Client: The target is the sulfur carrier protein ThiS from Verrucomicrobiota, and the binder is an antibody Fv. How does the starting design sit on it?

Target: MSIQLNGKPHPLTAPITLSALLESLGLGGKPVVAELNGQPVLPRNFPSSQIQPGDSLEIITLAAGG

Starting design: VH: QVQLQESGPGLVKPSETLSLTCTVSGGSISSGLLLWGWIRQPPGKGLEWIGSIFTVEITFYNPSLKSRVTISVDTSKNQFSLKMNSMTAADTAVYYCARSGLVSPDSDPFNRSVYIDYWGQGTLVTVSS VL: QSALTQPPSVSGAPGQRVAISCTGSSALSKDGVLFHWYQQLPRTAPKLLIYGNNKRPSGVPDRFSGSQSGTSASLVITGLQPEDEADYFCQSNLDGSFVQVFGTGTKVTVL

Modelled complex:
Amino acid sequence: MSIQLNGKPHPLTAPITLSALLESLGLGGKPVVAELNGQPVLPRNFPSSQIQPGDSLEIITLAAGG
Amino acid sequence: QVQLQESGPGLVKPSETLSLTCTVSGGSISSGLLLWGWIRQPPGKGLEWIGSIFTVEITFYNPSLKSRVTISVDTSKNQFSLKMNSMTAADTAVYYCARSGLVSPDSDPFNRSVYIDYWGQGTLVTVSS
Amino acid sequence: QSALTQPPSVSGAPGQRVAISCTGSSALSKDGVLFHWYQQLPRTAPKLLIYGNNKRPSGVPDRFSGSQSGTSASLVITGLQPEDEADYFCQSNLDGSFVQVFGTGTKVTVL
Repeated sequence: MSIQLNGKPHPLTAPITLSALLESLGLGGKPVVAELNGQPVLPRNFPSSQIQPGDSLEIITLAAGG
Repeated sequence: QVQLQESGPGLVKPSETLSLTCTVSGGSISSGLLLWGWIRQPPGKGLEWIGSIFTVEITFYNPSLKSRVTISVDTSKNQFSLKMNSMTAADTAVYYCARSGLVSPDSDPFNRSVYIDYWGQGTLVTVSS
Repeated sequence: QSALTQPPSVSGAPGQRVAISCTGSSALSKDGVLFHWYQQLPRTAPKLLIYGNNKRPSGVPDRFSGSQSGTSASLVITGLQPEDEADYFCQSNLDGSFVQVFGTGTKVTVL
């Protein structure tokens, strides 16, 4: 089971929060713009936004200066 | 067919604040990972990017202007706005609002670049006493 | 000095080929630099012509093409027509950022 992360398969077999997913990607505490299933997610809602298998997630990181 | 329309005063006195609003029709300002931004063009001169905003209120500004520029979004009105403080004659220009998308090279889908796919028709702002 | 430099003008006769260069400074030097191009007809707003180096949005004729090499780009117009007389701007992002930069602009004159 997987999600689509920036257009590519990413393993996910059980629901997690967007905050937990970002931590697992090494992006915890970094400025991030996110869109879940076509809907923008406010940064304050990352801890309460559930990511499930089959979801489509777009992440833009600002760590590379852009 | 998204459409963008600038509104606001055409004349601003020196040292005062410019306020412009862009009204978006034919599409929602809340959708997608789109940037909403402002560009200006002094008469007879080139284009200068002012700044852009994601609707999750993350902004990027031209470093040369950032101390006096604020861009904001009002999703309930499908609008976004520009404030620019301390206007001078050098700020006389046509001001465009714009929608921008993101694109990546085929070889690197995480390397994103910003391009402008829709422009407003522009509004001339003259700074004069 | 602008980060993206274009010739101030180029000209050609109807039916000919013209090319517009866009030369980037070291501020753009990174893998995957992408360039975008805008056409500005007299007294009108700019219009997207090419994005992502070589992609044409719907409605842009195939006589417009773009290419990129290193930190430089080129817009080519084949079969030049009188309505192509306009200003053309390249645009990219500064390295590692969402800061947008425009080229100095090129006026195309059809003789």

Consultant: It has no reliable placement on ThiS, so there are no starting contacts to describe. All structures and binding effects here come from computed models of the complex, and none is measured. Residues marked heavy or light belong to the antibody and are numbered sequentially along each chain, with no antibody numbering scheme. Each step is compared with the working design, meaning the best one so far.

Client: What does heavy S30T do in CDR-H1?

Consultant: It ranks about the same as the start. Threonine keeps the hydroxyl and adds a methyl group, but the placement is uncertain with either residue. The mutation is not kept.

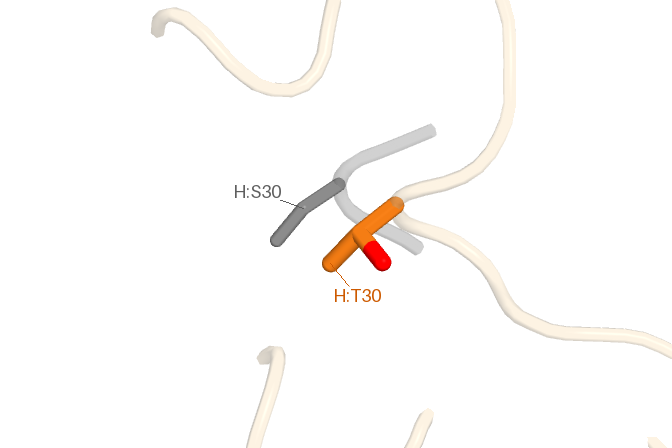
Heavy S30T has no target residue near enough to draw; close-ups show the old side chain in gray, the new one in orange and any target residues in blue. Only one of the repeated predictions is pictured each time, with dashes for its possible hydrogen bonds; the text counts only contacts that most of the models share.

Client: And heavy S30N together with heavy F54L?

Consultant: The calculation has no real preference. An amide replaces a hydroxyl in CDR-H1, and an aliphatic side chain replaces a ring in CDR-H2, but neither has contacts that can be trusted. The start remains the working design.

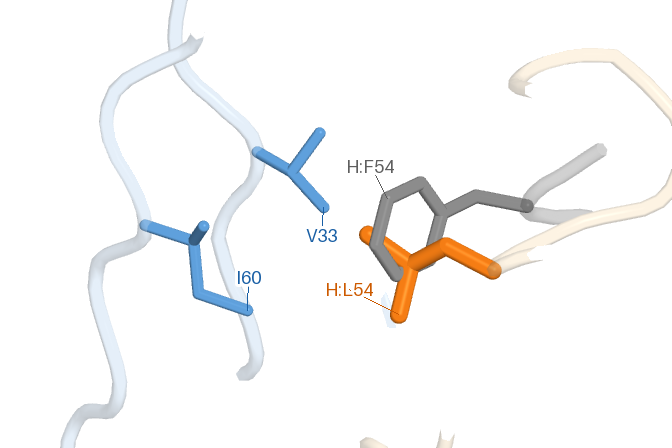
Heavy F54L is shown with target V33 and I60.

Client: What about light G96L, in CDR-L3?

Consultant: The ranking hardly moves. Leucine adds a hydrophobic side chain where there was none, yet it only grazes target A63, which probably buries too little surface to matter. Glycine stays.

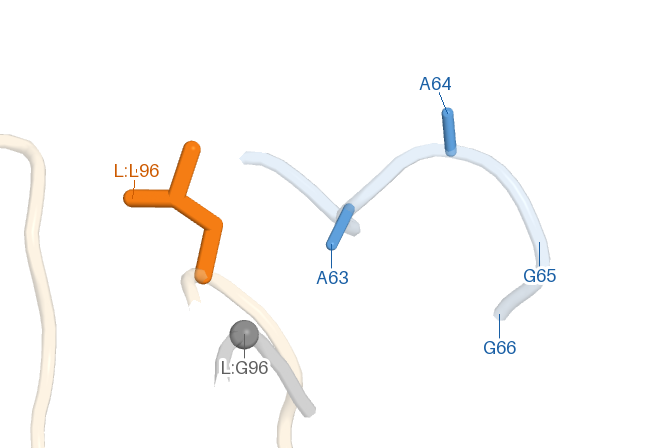
Light G96L appears beside target A63, A64, G65 and G66.

Client: How does heavy F110Y fare in CDR-H3?

Consultant: It comes out about level with the start and is set aside. Tyrosine adds a hydroxyl to the ring, but the model is too uncertain to assign it a partner.

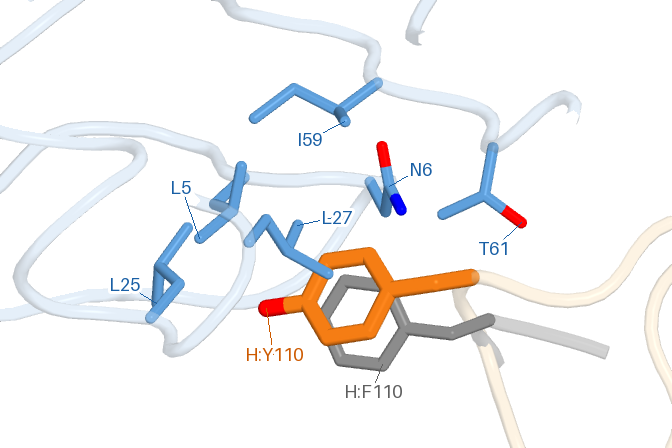
Heavy F110Y is shown among target L5, N6, L25, L27, I59 and T61, with the old binder laid onto the new pose.

Client: Suppose CDR-H1 takes heavy G32T.

Consultant: That ranks about the same. Where glycine had no dependable contacts, threonine hydrogen-bonds to target E35 and rests against P40. Those contacts bring no clear advantage, and the mutation is not carried forward.

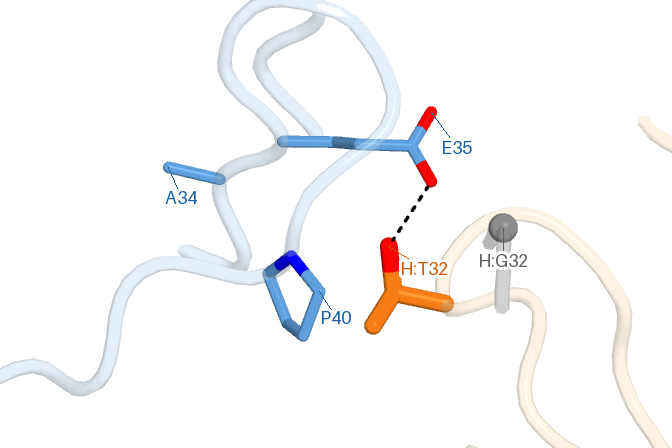
Heavy G32T is drawn with target A34, E35 and P40.

Client: What happens with heavy G32K plus heavy L102Y?

Consultant: The pair is neither favored nor disfavored. A positive charge in CDR-H1 and an aromatic ring in CDR-H3 leave the placement unresolved, so the working design is unchanged.

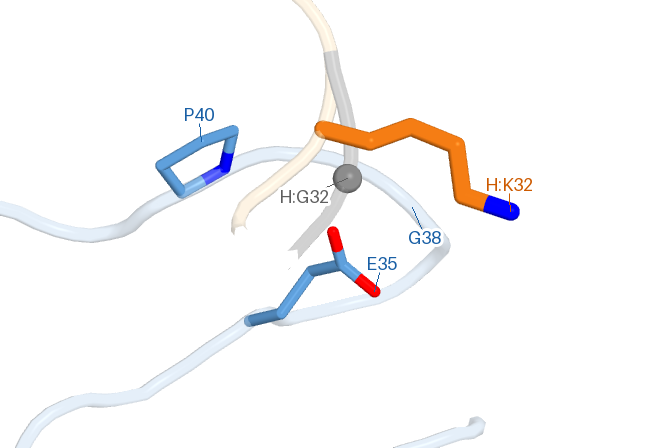
Heavy G32K appears with target E35, G38 and P40.

Client: And heavy S31R with light D95S?

Consultant: Again the ranking is essentially unchanged. Adding arginine to CDR-H1 and removing aspartate from CDR-L3 both make the antibody more positive, but no convincing arrangement emerges. Neither is kept from this step.

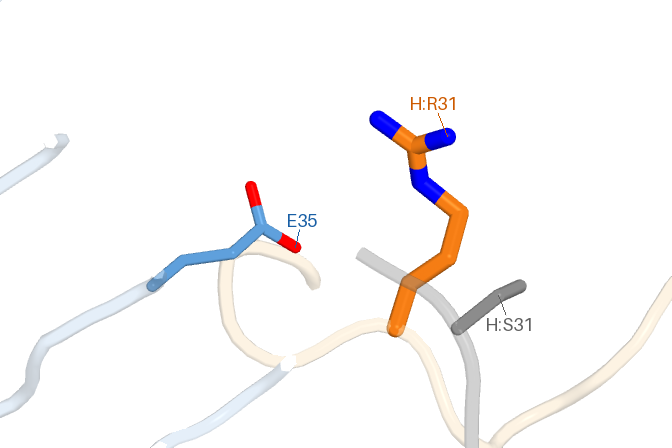
Heavy S31R is shown with target E35.

Client: What does heavy N111R do in CDR-H3?

Consultant: It ranks far better and becomes the working design. The antibody now has a defined placement, although the arginine itself only brushes target T61. So faint a contact does not explain so large a gain. The effect may be indirect, perhaps through the shape of the loop, since its neighbors now engage the target: heavy F110 hydrogen-bonds to the backbone of target T61, and heavy R112 pairs with target E58.

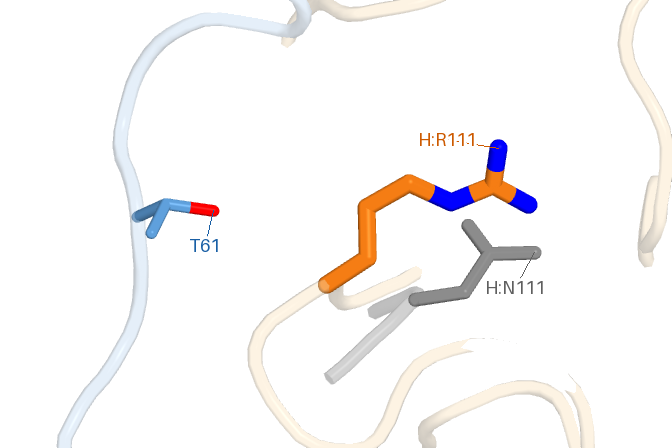
Heavy N111R is drawn beside target T61, with the old binder laid onto the new pose.

Client: From there, what about heavy R112K with light S97T?

Consultant: The calculation disfavors the pair. In CDR-H3, lysine keeps arginine's salt bridge to target E58 and its contact with I60. In CDR-L3, threonine just reaches target A63, where serine had no consistent partner.

Elsewhere, heavy F110 loses its packing against target L27 and its backbone hydrogen bonds with T61. Heavy F54 and L102 gain contact with target I60, apparently too little to compensate. The losses at heavy F110 are a plausible cause, but neither mutation can be blamed alone. Both are dropped.

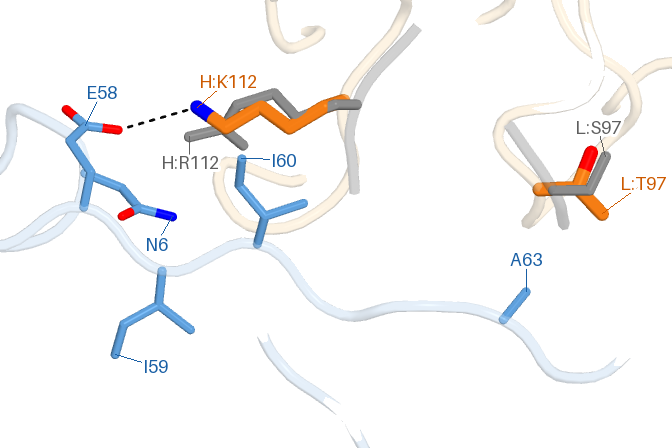
Heavy R112K and light S97T are shown with target N6, E58, I59, I60 and A63.

Client: How does heavy G32W compare with the working design?

Consultant: It ranks worse. Glycine lies lightly against target E35, G38 and P40, whereas tryptophan presses on V33 and P40 and makes a backbone hydrogen bond to E35. Heavy F54 and L102 also pick up target I60. However, heavy L33 loses its contact with target V33 and its backbone hydrogen bond to E35, and heavy V56 leaves target L42. The large ring seems to win its contacts at its neighbors' expense, and it is not kept.

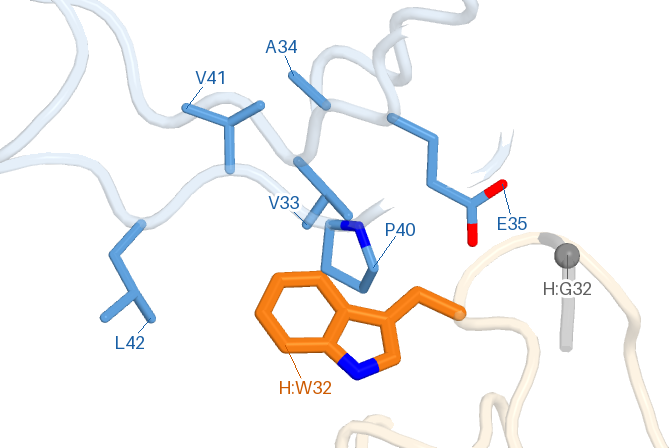
Heavy G32W appears with target V33, A34, E35, P40, V41 and L42, with the old binder laid onto the new pose.

Client: And heavy G32V?

Consultant: That is strongly disfavored, so glycine stays. Valine packs more closely than glycine against target E35 and P40, and new contacts join heavy L33 to target E58, heavy L102 to target I60, and heavy F110 to target L5. Yet heavy L33 again gives up target V33 and the hydrogen bond to E35. Size alone cannot explain this, because valine is smaller than tryptophan and costs more. Its branching close to the backbone may restrict a loop shape that this placement needs.

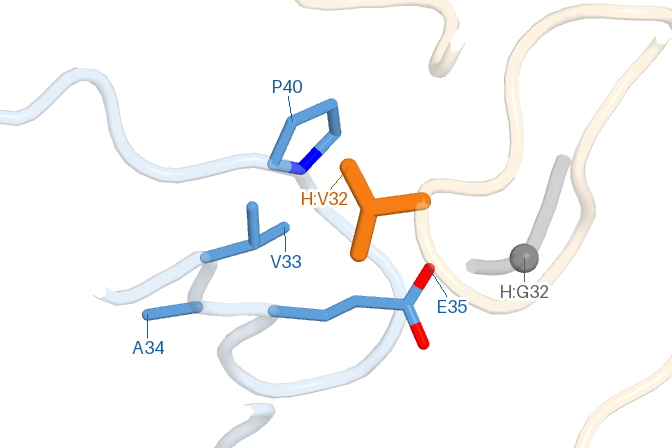
Heavy G32V is shown with target V33, A34, E35 and P40, with the old binder laid onto the new pose.

Client: What about heavy S31R by itself?

Consultant: It makes no appreciable difference to the ranking. Neither serine nor arginine holds a consistent contact with ThiS, so the added charge has no evident partner. The working design stays as it is.

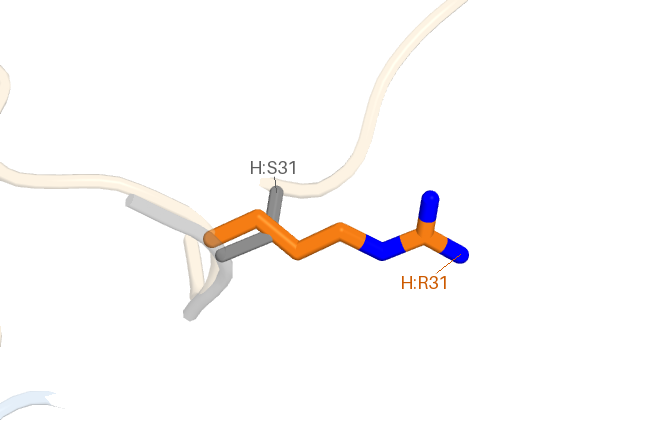
Heavy S31R is shown with no target residue close enough to draw.

Client: How does heavy G32N do?

Consultant: It ranks worse and is discarded. In place of glycine's glancing contacts, asparagine packs against target V33 and P40, hydrogen-bonds to the backbone of A34, and uses its own backbone to bond to E35. Heavy S31 also bonds to target E35, heavy L33 reaches target E58, and heavy L102 reaches target I60.

Against that, heavy L33 loses target V33, I60 and its hydrogen bond to E35. Tryptophan, valine and asparagine all disturb this leucine, which suggests that glycine lets it seat properly. Threonine and lysine were neutral earlier, but that design had no settled interface to disturb.

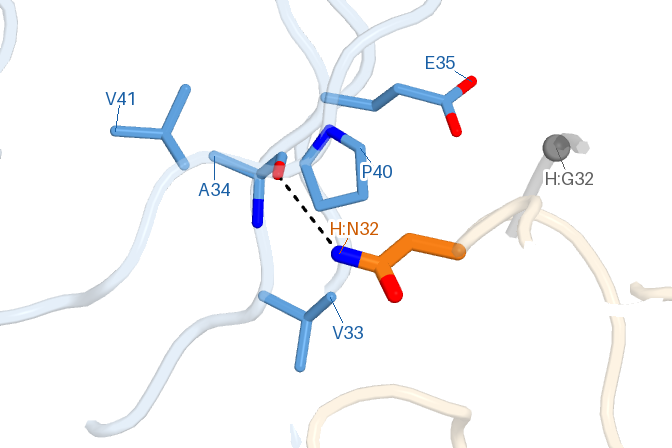
Heavy G32N is drawn with target V33, A34, E35, P40 and V41, with the old binder laid onto the new pose.

Client: What does light K30R do in CDR-L1?

Consultant: The two versions rank about equally. The charge is conserved and neither side chain engages the target steadily, so there is little to distinguish them. Lysine is retained.

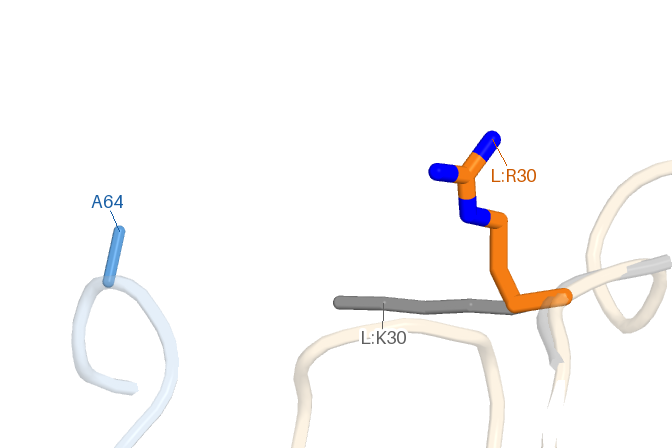
Light K30R appears with target A64.

Client: And heavy L102H, in CDR-H3?

Consultant: The calculation favors it, and it joins heavy N111R in the working design. Leucine only skims target I60, while histidine packs against it. The flat ring may fit this hydrophobic strand residue better while tolerating water along its polar edge. Leucine also reaches I60 in several disfavored variants, but always alongside losses elsewhere. Tyrosine's ring brought no gain earlier, though that step included another mutation and lacked a defined placement.

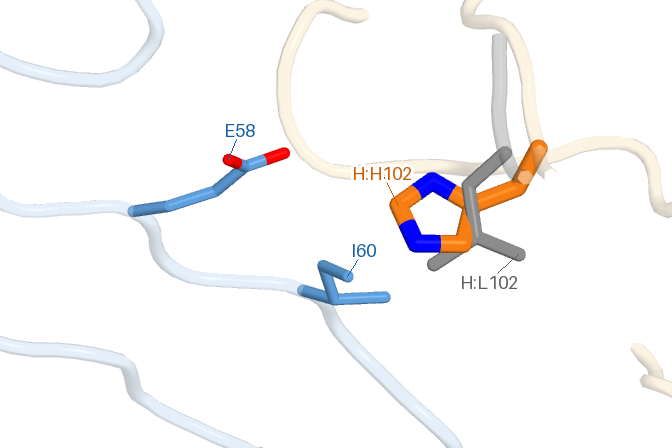
Heavy L102H is shown with target E58 and I60.

Client: What happens with light F98D, in CDR-L3?

Consultant: It ranks far worse. Phenylalanine covers target I60 and L62, and aspartate trades that packing for a hydrogen bond to the backbone of A63. The antibody shifts, heavy R112 loses its salt bridge with target E58, and heavy L33 leaves target V33 while gaining contact with E58. A small charged group is probably a poor match for this hydrophobic patch, and the ring may help orient the whole antibody. Phenylalanine stays.

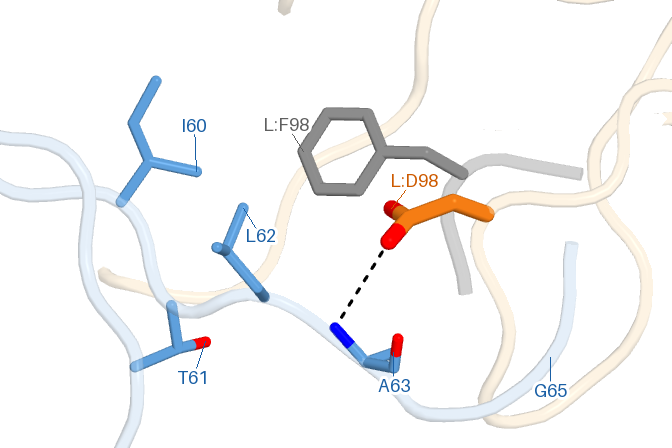
Light F98D is drawn with target I60, T61, L62, A63 and G65.

Client: What about heavy S31R combined with heavy T55V?

Consultant: This pair ranks better, and both are carried forward. Neither original residue has a steady contact. Now the valine in CDR-H2 packs against target P40, the arginine lightly touches N37, G38 and Q39, and heavy G32 gains a backbone-to-backbone hydrogen bond with target G38. Replacing threonine's hydroxyl with a methyl plausibly suits proline's nonpolar ring. Heavy S31R alone was neutral, which points toward valine, but that was before heavy L102H, and valine is never assessed alone. The credit belongs to the pair.

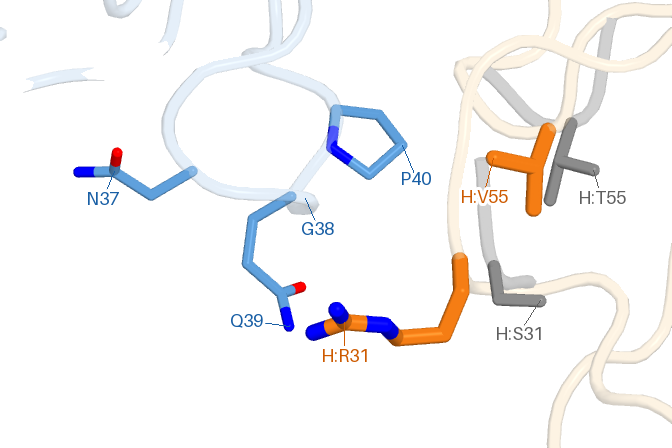
Heavy S31R and T55V are shown with target N37, G38, Q39 and P40.

Client: Which design comes out best overall?

Consultant: The one carrying heavy S31R, T55V, L102H and N111R, with the light chain unchanged. It ranks far better than the start, and its predicted interface is moderately confident.

Final design: VH: QVQLQESGPGLVKPSETLSLTCTVSGGSISRGLLLWGWIRQPPGKGLEWIGSIFVVEITFYNPSLKSRVTISVDTSKNQFSLKMNSMTAADTAVYYCARSGHVSPDSDPFRRSVYIDYWGQGTLVTVSS VL: QSALTQPPSVSGAPGQRVAISCTGSSALSKDGVLFHWYQQLPRTAPKLLIYGNNKRPSGVPDRFSGSQSGTSASLVITGLQPEDEADYFCQSNLDGSFVQVFGTGTKVTVL

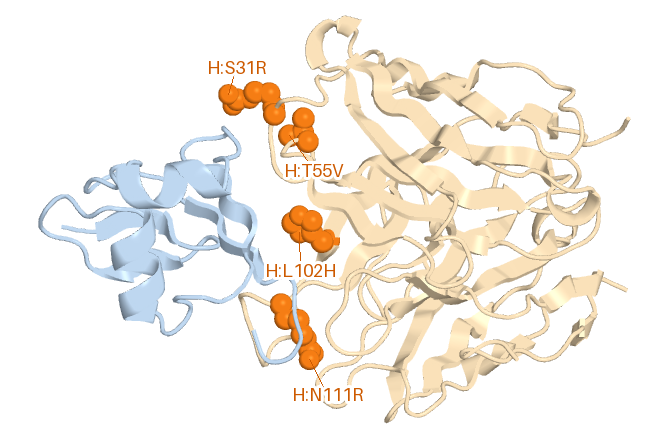
The whole final complex shows the target in pale blue and the binder in pale orange, with side chains that differ from the start as orange spheres.

Client: So what does this target want from a binder?

Consultant: The predictions favor nonpolar and aromatic packing over its strands, especially around target I60, where heavy L33, H102 and R112 meet light F98. Heavy L33 and F54 cover target V33, heavy V55 and V56 rest on target P40, and heavy I58 and light F98 contact target L62. The ring of heavy F110 lies among target L5, N6, L27 and I59.

Polar contacts frame that packing. Heavy R112 supplies a positive charge for target E58. Backbone hydrogen bonds link heavy G32 to target E35 and G38, heavy P109 to target N6, heavy F110 to target T61, and light G96 to target A64.

Among the alternatives compared, the calculation prefers arginine at heavy 111, histidine at heavy 102, glycine at heavy 32, phenylalanine at light 98, and valine at heavy 55 together with arginine at heavy 31. It is largely indifferent to the single changes at residues without a steady partner. It disfavors an acid in place of the light F98 ring, and new contacts that come at the cost of unseating heavy L33 or F110.